The target is a ribosomal protein L7Ae/L30e/S12e/Gadd45 domain-containing protein from Eubacteriales.

Target sequence: MKNPKIDAYIGFAARSRNCLGGFTGVEGAIKSKKAKLVIGDVLLKENTREKLQRMCQMHGVPIIYLEEPGSAAGKHNNLCLAILDHGLAQAIRKAYEAQGVKHDGKDR

Starting nanobody, numbered sequentially along the chain: QVQLQESGGGLVQAGGSLRLSCAASGGTFSNYAMGWFRQAPGKEREFVAASGWSGGSTYYADSVRGRFTISRDNAKNTVYLEMNSLKPEDTAVYYCAATPYASRDYSNEEKYSFWGQGTQVTVSS

In silico complex, binder last:
Amino acid sequence: MKNPKIDAYIGFAARSRNCLGGFTGVEGAIKSKKAKLVIGDVLLKENTREKLQRMCQMHGVPIIYLEEPGSAAGKHNNLCLAILDHGLAQAIRKAYEAQGVKHDGKDR
Amino acid sequence: QVQLQESGGGLVQAGGSLRLSCAASGGTFSNYAMGWFRQAPGKEREFVAASGWSGGSTYYADSVRGRFTISRDNAKNTVYLEMNSLKPEDTAVYYCAATPYASRDYSNEEKYSFWGQGTQVTVSS
């Protein structure tokens, strides 16, 4: 599901030089502790998704999955992004949780 | 790597209350969603409750909704499970778990990367 608020935050991150795209750039940002949030495309192939998840787990970096996050960043065909700014990462995370994830009778 | 340690388990009469704590160390706690799972003897481990990164989003299994409350204190790196109106069927080992992965389903134990060793809760009739 697309969320215009999240897309706007991603766009702002990209315009302010706080967003890296592509697996190599994201990997580097995770390992150098610059990545404050990783965003994967829901279309990521399973092997790539598992590698990204393991890196995020290893380095304690939050990760979410969205539809077409590369488009929101103006990074056509990039299937993963790293958000480098703490404040923007927090805003995206807050908006992501607010749209709700349905589990066994979720309460909010 | 984050390490998790549960405490607060014990023996309690049906209708009673317990508060479980799970202390986290070795990582940035606010980057993790936290969950509680439980496993009764002879049964598969099942989801109990989860707290998103901010603590404002909480999720419960239907069997505990209204009776259990999950909360977190990011300043103390601790997640809690307050259990009220306990029933004998709540008897289990309770596990705390953590994940940086929060895109879909907090009830899926496969998404949790770090696990505590568990604390026993026994509810007598």

All structures and outcomes are computed rather than measured, and each ranking reflects how a structure prediction model rates the interface.

## Candidate 1

Mutating Y to D at position 101, in CDR3, ranks far better and becomes the incumbent. The starting nanobody has no reliable placement, whereas D101 rests against target Q53, I63 and Y65. A short polar side chain may fit this junction of helix and strand more easily than a bulky ring.

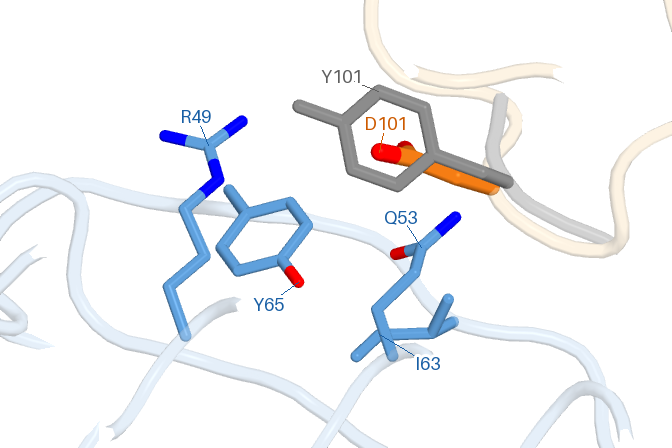
Y to D at position 101, with the old side chain gray, the new one orange and target R49, Q53, I63 and Y65 blue. Here and below, any dashes link polar atoms that lie close in one sampled model; the text follows the consensus of the predictions, so the two can differ.

## Candidate 2

Together, W to K at position 53 (CDR2) and S to V at position 103 (CDR3) rank far worse. In the incumbent, W53 lies against target P62, I64, R93 and E97, while S103 only grazes the surface. The variant cannot be placed reliably. Losing the ring and putting a positive charge near target R93 could explain this, but neither mutation is isolated.

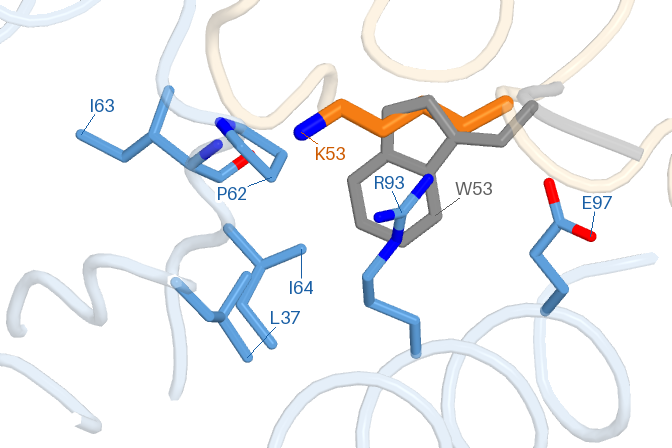
W to K at position 53, overlaid on the incumbent's pose beside target P62, I64, R93 and E97.

## Candidate 3

A to L at position 102, in CDR3, ranks far better and is carried forward. Leucine keeps alanine's backbone hydrogen bond with target I63 and adds packing against P62 and R93, probably filling space that a methyl group leaves empty. Binder W53 also moves from target P62 and I64 to Q90 and K94, and now bonds to E97 through its side chain instead of its backbone.

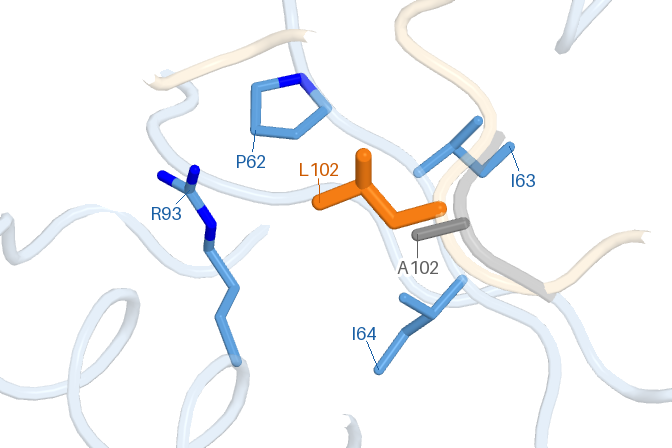
A to L at position 102, with target P62, I63, I64 and R93.

## Candidate 4

Combining G to M at position 56 (CDR2) with L to M at position 102 ranks worse. M56 gains packing on target E97 and A98 and a backbone hydrogen bond to E97. M102 retains target P62 and I63 but trades R93 for I64. Branched leucine may fit more snugly, although either mutation could be responsible.

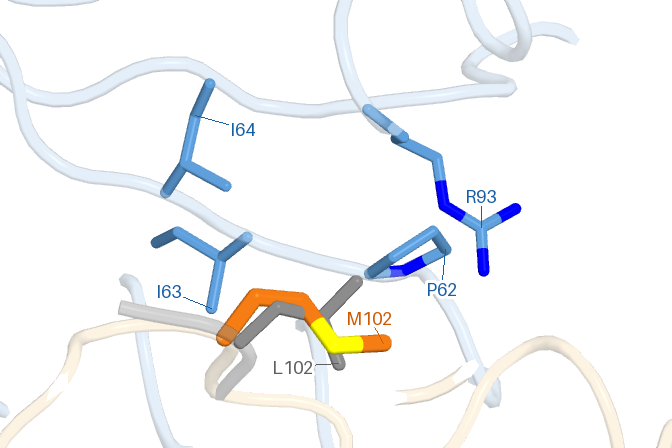
L to M at position 102, with target P62, I63, I64 and R93.

## Candidate 5

With W to G at position 53, the design ranks worse. Removing the indole ring removes its packing on target Q90, R93 and K94 and its hydrogen bond to E97. Binder S54 and S57 also lose their bonds to E97, and a new one from the binder's G55 backbone apparently does not compensate.

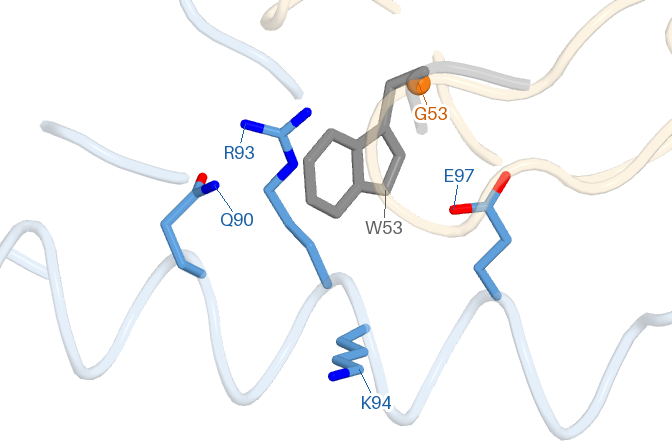
W to G at position 53, facing target Q90, R93, K94 and E97.

## Candidate 6

S to P at position 54, in CDR2, ranks far worse. Serine hydrogen bonds to target E97, whereas proline merely brushes R93, and neighbouring W53 loses its own E97 bond. Proline restricts the backbone and lacks an amide hydrogen, so the cost may come more from disturbing the loop than from losing the hydroxyl.

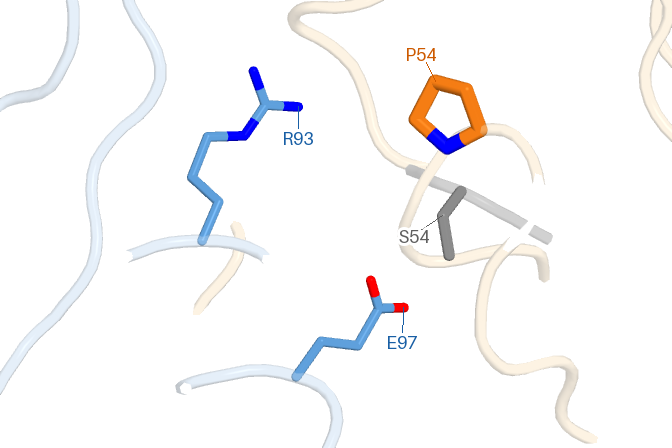
S to P at position 54, near target R93 and E97.

## Candidate 7

Two CDR2 mutations, G to T at position 55 and Y to Q at position 59, rank about the same, and the incumbent stays. G55 skims target E97 and Y59 skims target D104 and D107, while neither replacement makes a lasting contact. Binder S57 loses its hydrogen bonds to E97 at no evident cost, suggesting that they are dispensable.

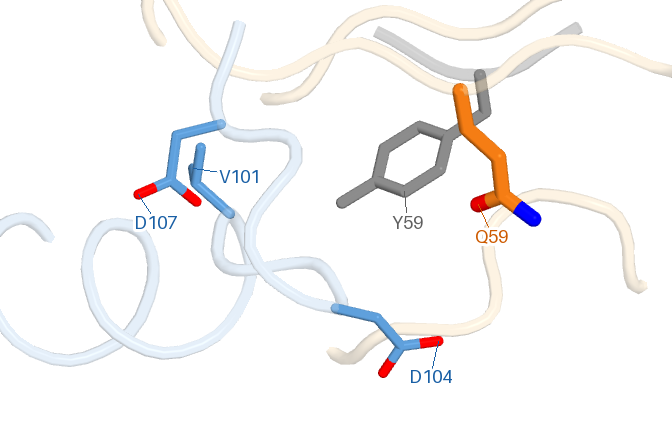
Y to Q at position 59, with target V101, D104 and D107.

## Candidate 8

Changing G to W at position 52, in CDR2, ranks far worse. Glycine hardly reaches target E97, whereas tryptophan presses against Y96 and E97. Binder W53, however, loses its hydrogen bond to E97, so the added bulk may disrupt an arrangement worth more than the new packing.

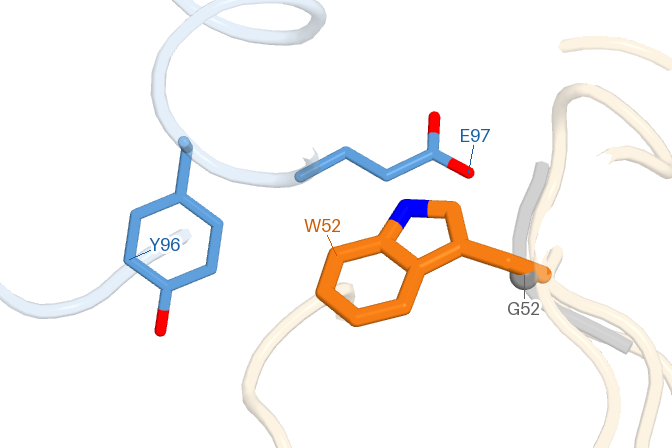
G to W at position 52, beside target Y96 and E97.

## Candidate 9

G to H at position 52 ranks worse than the incumbent. Histidine settles against target E97, and binder W53 again loses its bond to that residue. The smaller ring costs less than tryptophan does, consistent with limited room where the incumbent has glycine.

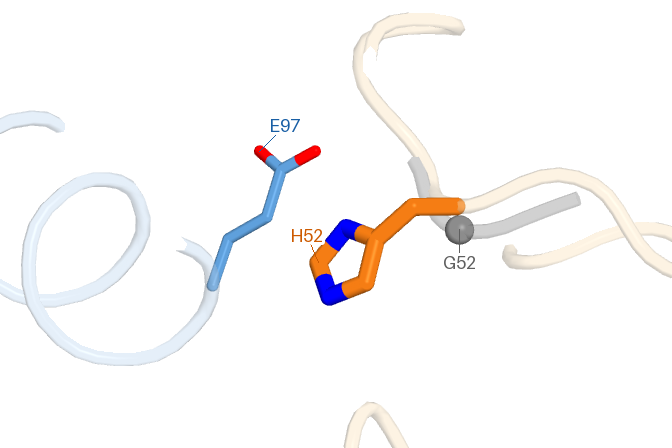
G to H at position 52, beside target E97.

## Candidate 10

A charge reversal in CDR3, K to E at position 111, ranks worse. Lysine lightly touches target Q57, and glutamate holds no contact. Binder S103 gains a hydrogen bond to the target's Y65 backbone, while binder S57 loses its bonds to E97. Candidate 7 tolerates that same loss, so the contacts do not explain this result.

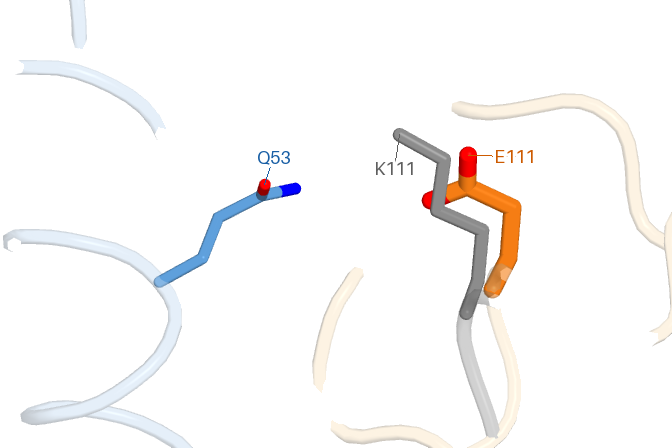
K to E at position 111, with target Q53.

## Candidate 11

Pairing P to W at position 100 with S to Y at position 103 ranks far worse. In the incumbent's CDR3, P100 rests on target Q57 and bonds backbone to backbone with I63, while S103 makes only glancing contacts. The variant has no dependable pose. Two large rings may crowd the loop off the target strand, though their separate effects are unknown.

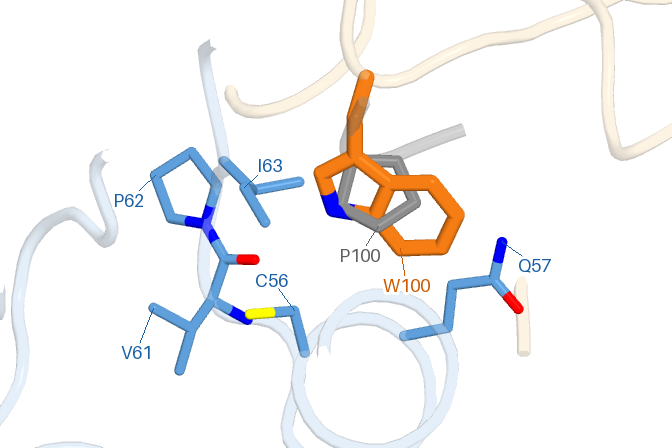
P to W at position 100, with target C56, Q57, V61, P62 and I63.

## Candidate 12

The mutation D to S at position 101 ranks worse. In the incumbent, D101 hydrogen bonds to target Q53 and packs against I63. The shorter serine only grazes these residues, suggesting that polarity needs sufficient reach here. The pose also shifts, with binder W53 leaving target Q90 and K94 for P62, I64 and Y96 and losing its E97 bond.

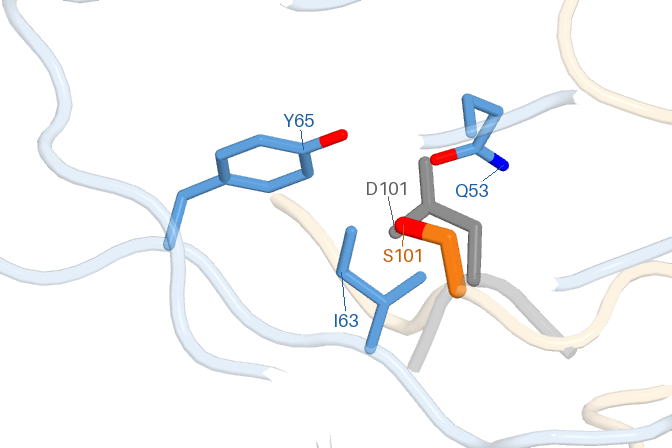
D to S at position 101, near target Q53, I63 and Y65.

## Candidate 13

L to F at position 102 ranks worse. Like leucine, phenylalanine contacts target P62 and R93 and keeps the backbone bond with I63. The differences appear in CDR2, where W53 loses its side-chain bond to target E97 and the loop's backbone bonds to that residue rearrange. The larger ring may be nudging the adjacent loop.

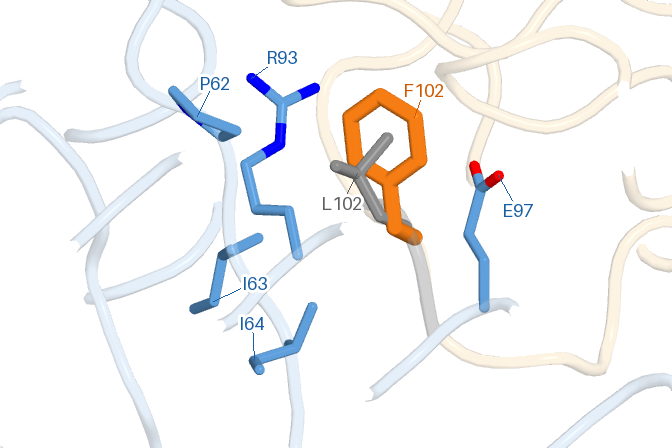
L to F at position 102, with target P62, I63, I64, R93 and E97.

## Candidate 14

With P to L at position 100 and L to A at position 102, the design ranks far worse. L100 adds packing on target G60, V61 and P62 and a backbone hydrogen bond to Q57. A102 gives up leucine's packing, and binder W53 returns to target P62 and I64. This largely reverses candidate 3, making alanine the likelier cause, although L100 is not tested alone.

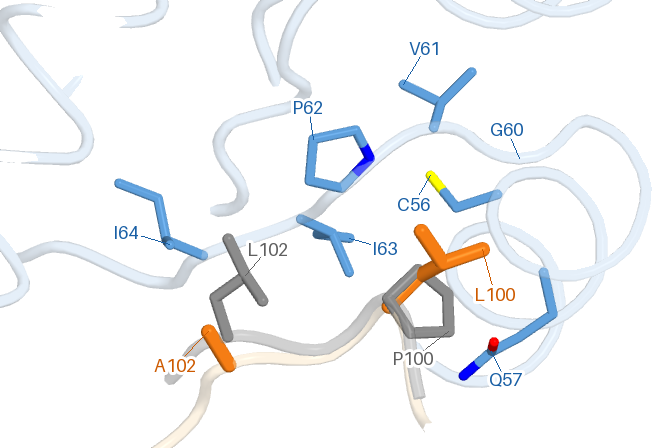
P to L at position 100 and L to A at position 102, with target Q57, G60, V61, P62 and I63.

## Candidate 15

Mutating D to L at position 101 ranks worse. Leucine lies against target I63 and Y65 but cannot form aspartate's hydrogen bond to Q53. Taken with tyrosine and serine, this suggests that the site prefers a compact polar group long enough to reach Q53.

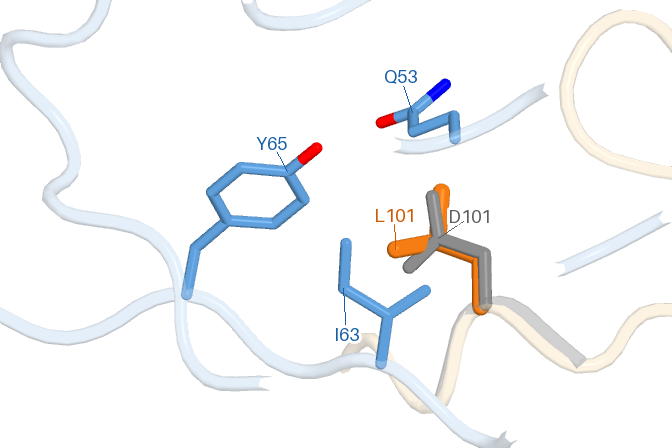
D to L at position 101, near target Q53, I63 and Y65.

## Candidate 16

N to T at position 31 (CDR1), combined with L to G at position 102, ranks far worse. Both original residues contact target P62 and R93, and N31 also hydrogen bonds to the target's G60 backbone. No reliable placement emerges for the variant. Weakening two supports on one patch is a plausible cause, but their shares cannot be separated.

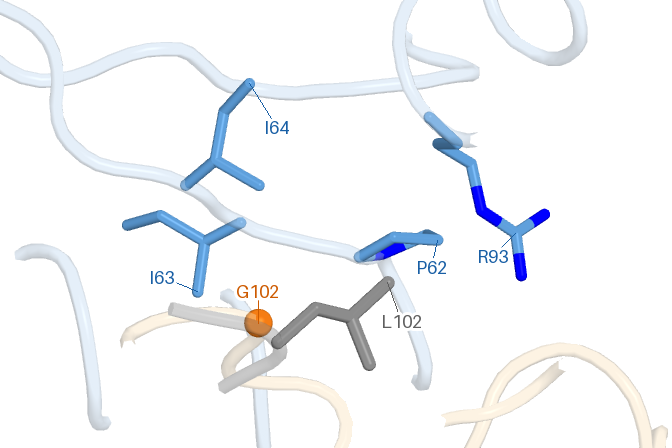
L to G at position 102, with target P62, I63, I64 and R93.

## Candidate 17

Together, S to A at position 54 and P to V at position 100 rank better, and both are kept. A54 gives up serine's bond to target E97. V100 preserves proline's contacts and adds packing on target C56, G60 and V61, plus a backbone hydrogen bond to Q57. The pose shifts, bringing binder T99 and K111 into hydrogen bonds with Q57 too. Valine's branched side chain and free backbone amide may account for the gain, though neither mutation is isolated.

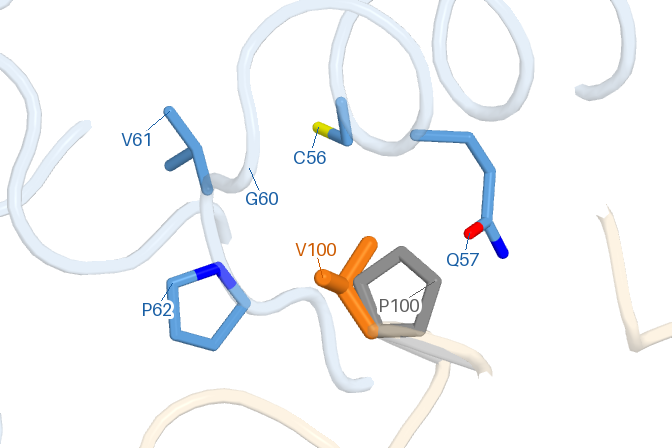
P to V at position 100, with target C56, Q57, G60, V61 and P62.

## The final design

Candidate 17 is the best design overall and ranks far better than the start, with a confidently predicted interface. It carries S to A at position 54, P to V at position 100, Y to D at position 101 and A to L at position 102.

Final sequence: QVQLQESGGGLVQAGGSLRLSCAASGGTFSNYAMGWFRQAPGKEREFVAASGWAGGSTYYADSVRGRFTISRDNAKNTVYLEMNSLKPEDTAVYYCAATVDLSRDYSNEEKYSFWGQGTQVTVSS

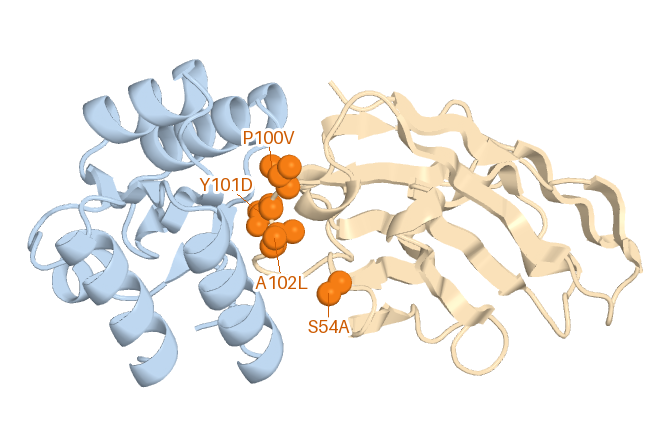
The final complex, with the target pale blue, the binder pale orange and the side chains that differ from the start as orange spheres.

## What the target wants

The predictions favor a CDR3 whose backbone pairs with target I63 at binder positions 100 and 102. Position 101 does best with aspartate, which reaches target Q53, and position 102 with a medium, branched hydrophobic side chain against target P62 and R93. Valine appears to suit position 100, at least alongside A54, with binder T99, K111, S113 and F114 gathering around target Q57.

In the other loops, the favored design has W53 lying across target Q90, R93 and K94 and bonding to E97, glycine beside it at position 52, and N31 bridging target G60 and R93.

The predictions disfavor rings at binder position 52, removal of the ring at 53, proline at 54, tyrosine, serine or leucine at 101, and alanine or phenylalanine at 102. Added contacts do not ensure a better ranking, particularly when they come at the expense of the hydrogen bond between binder W53 and target E97.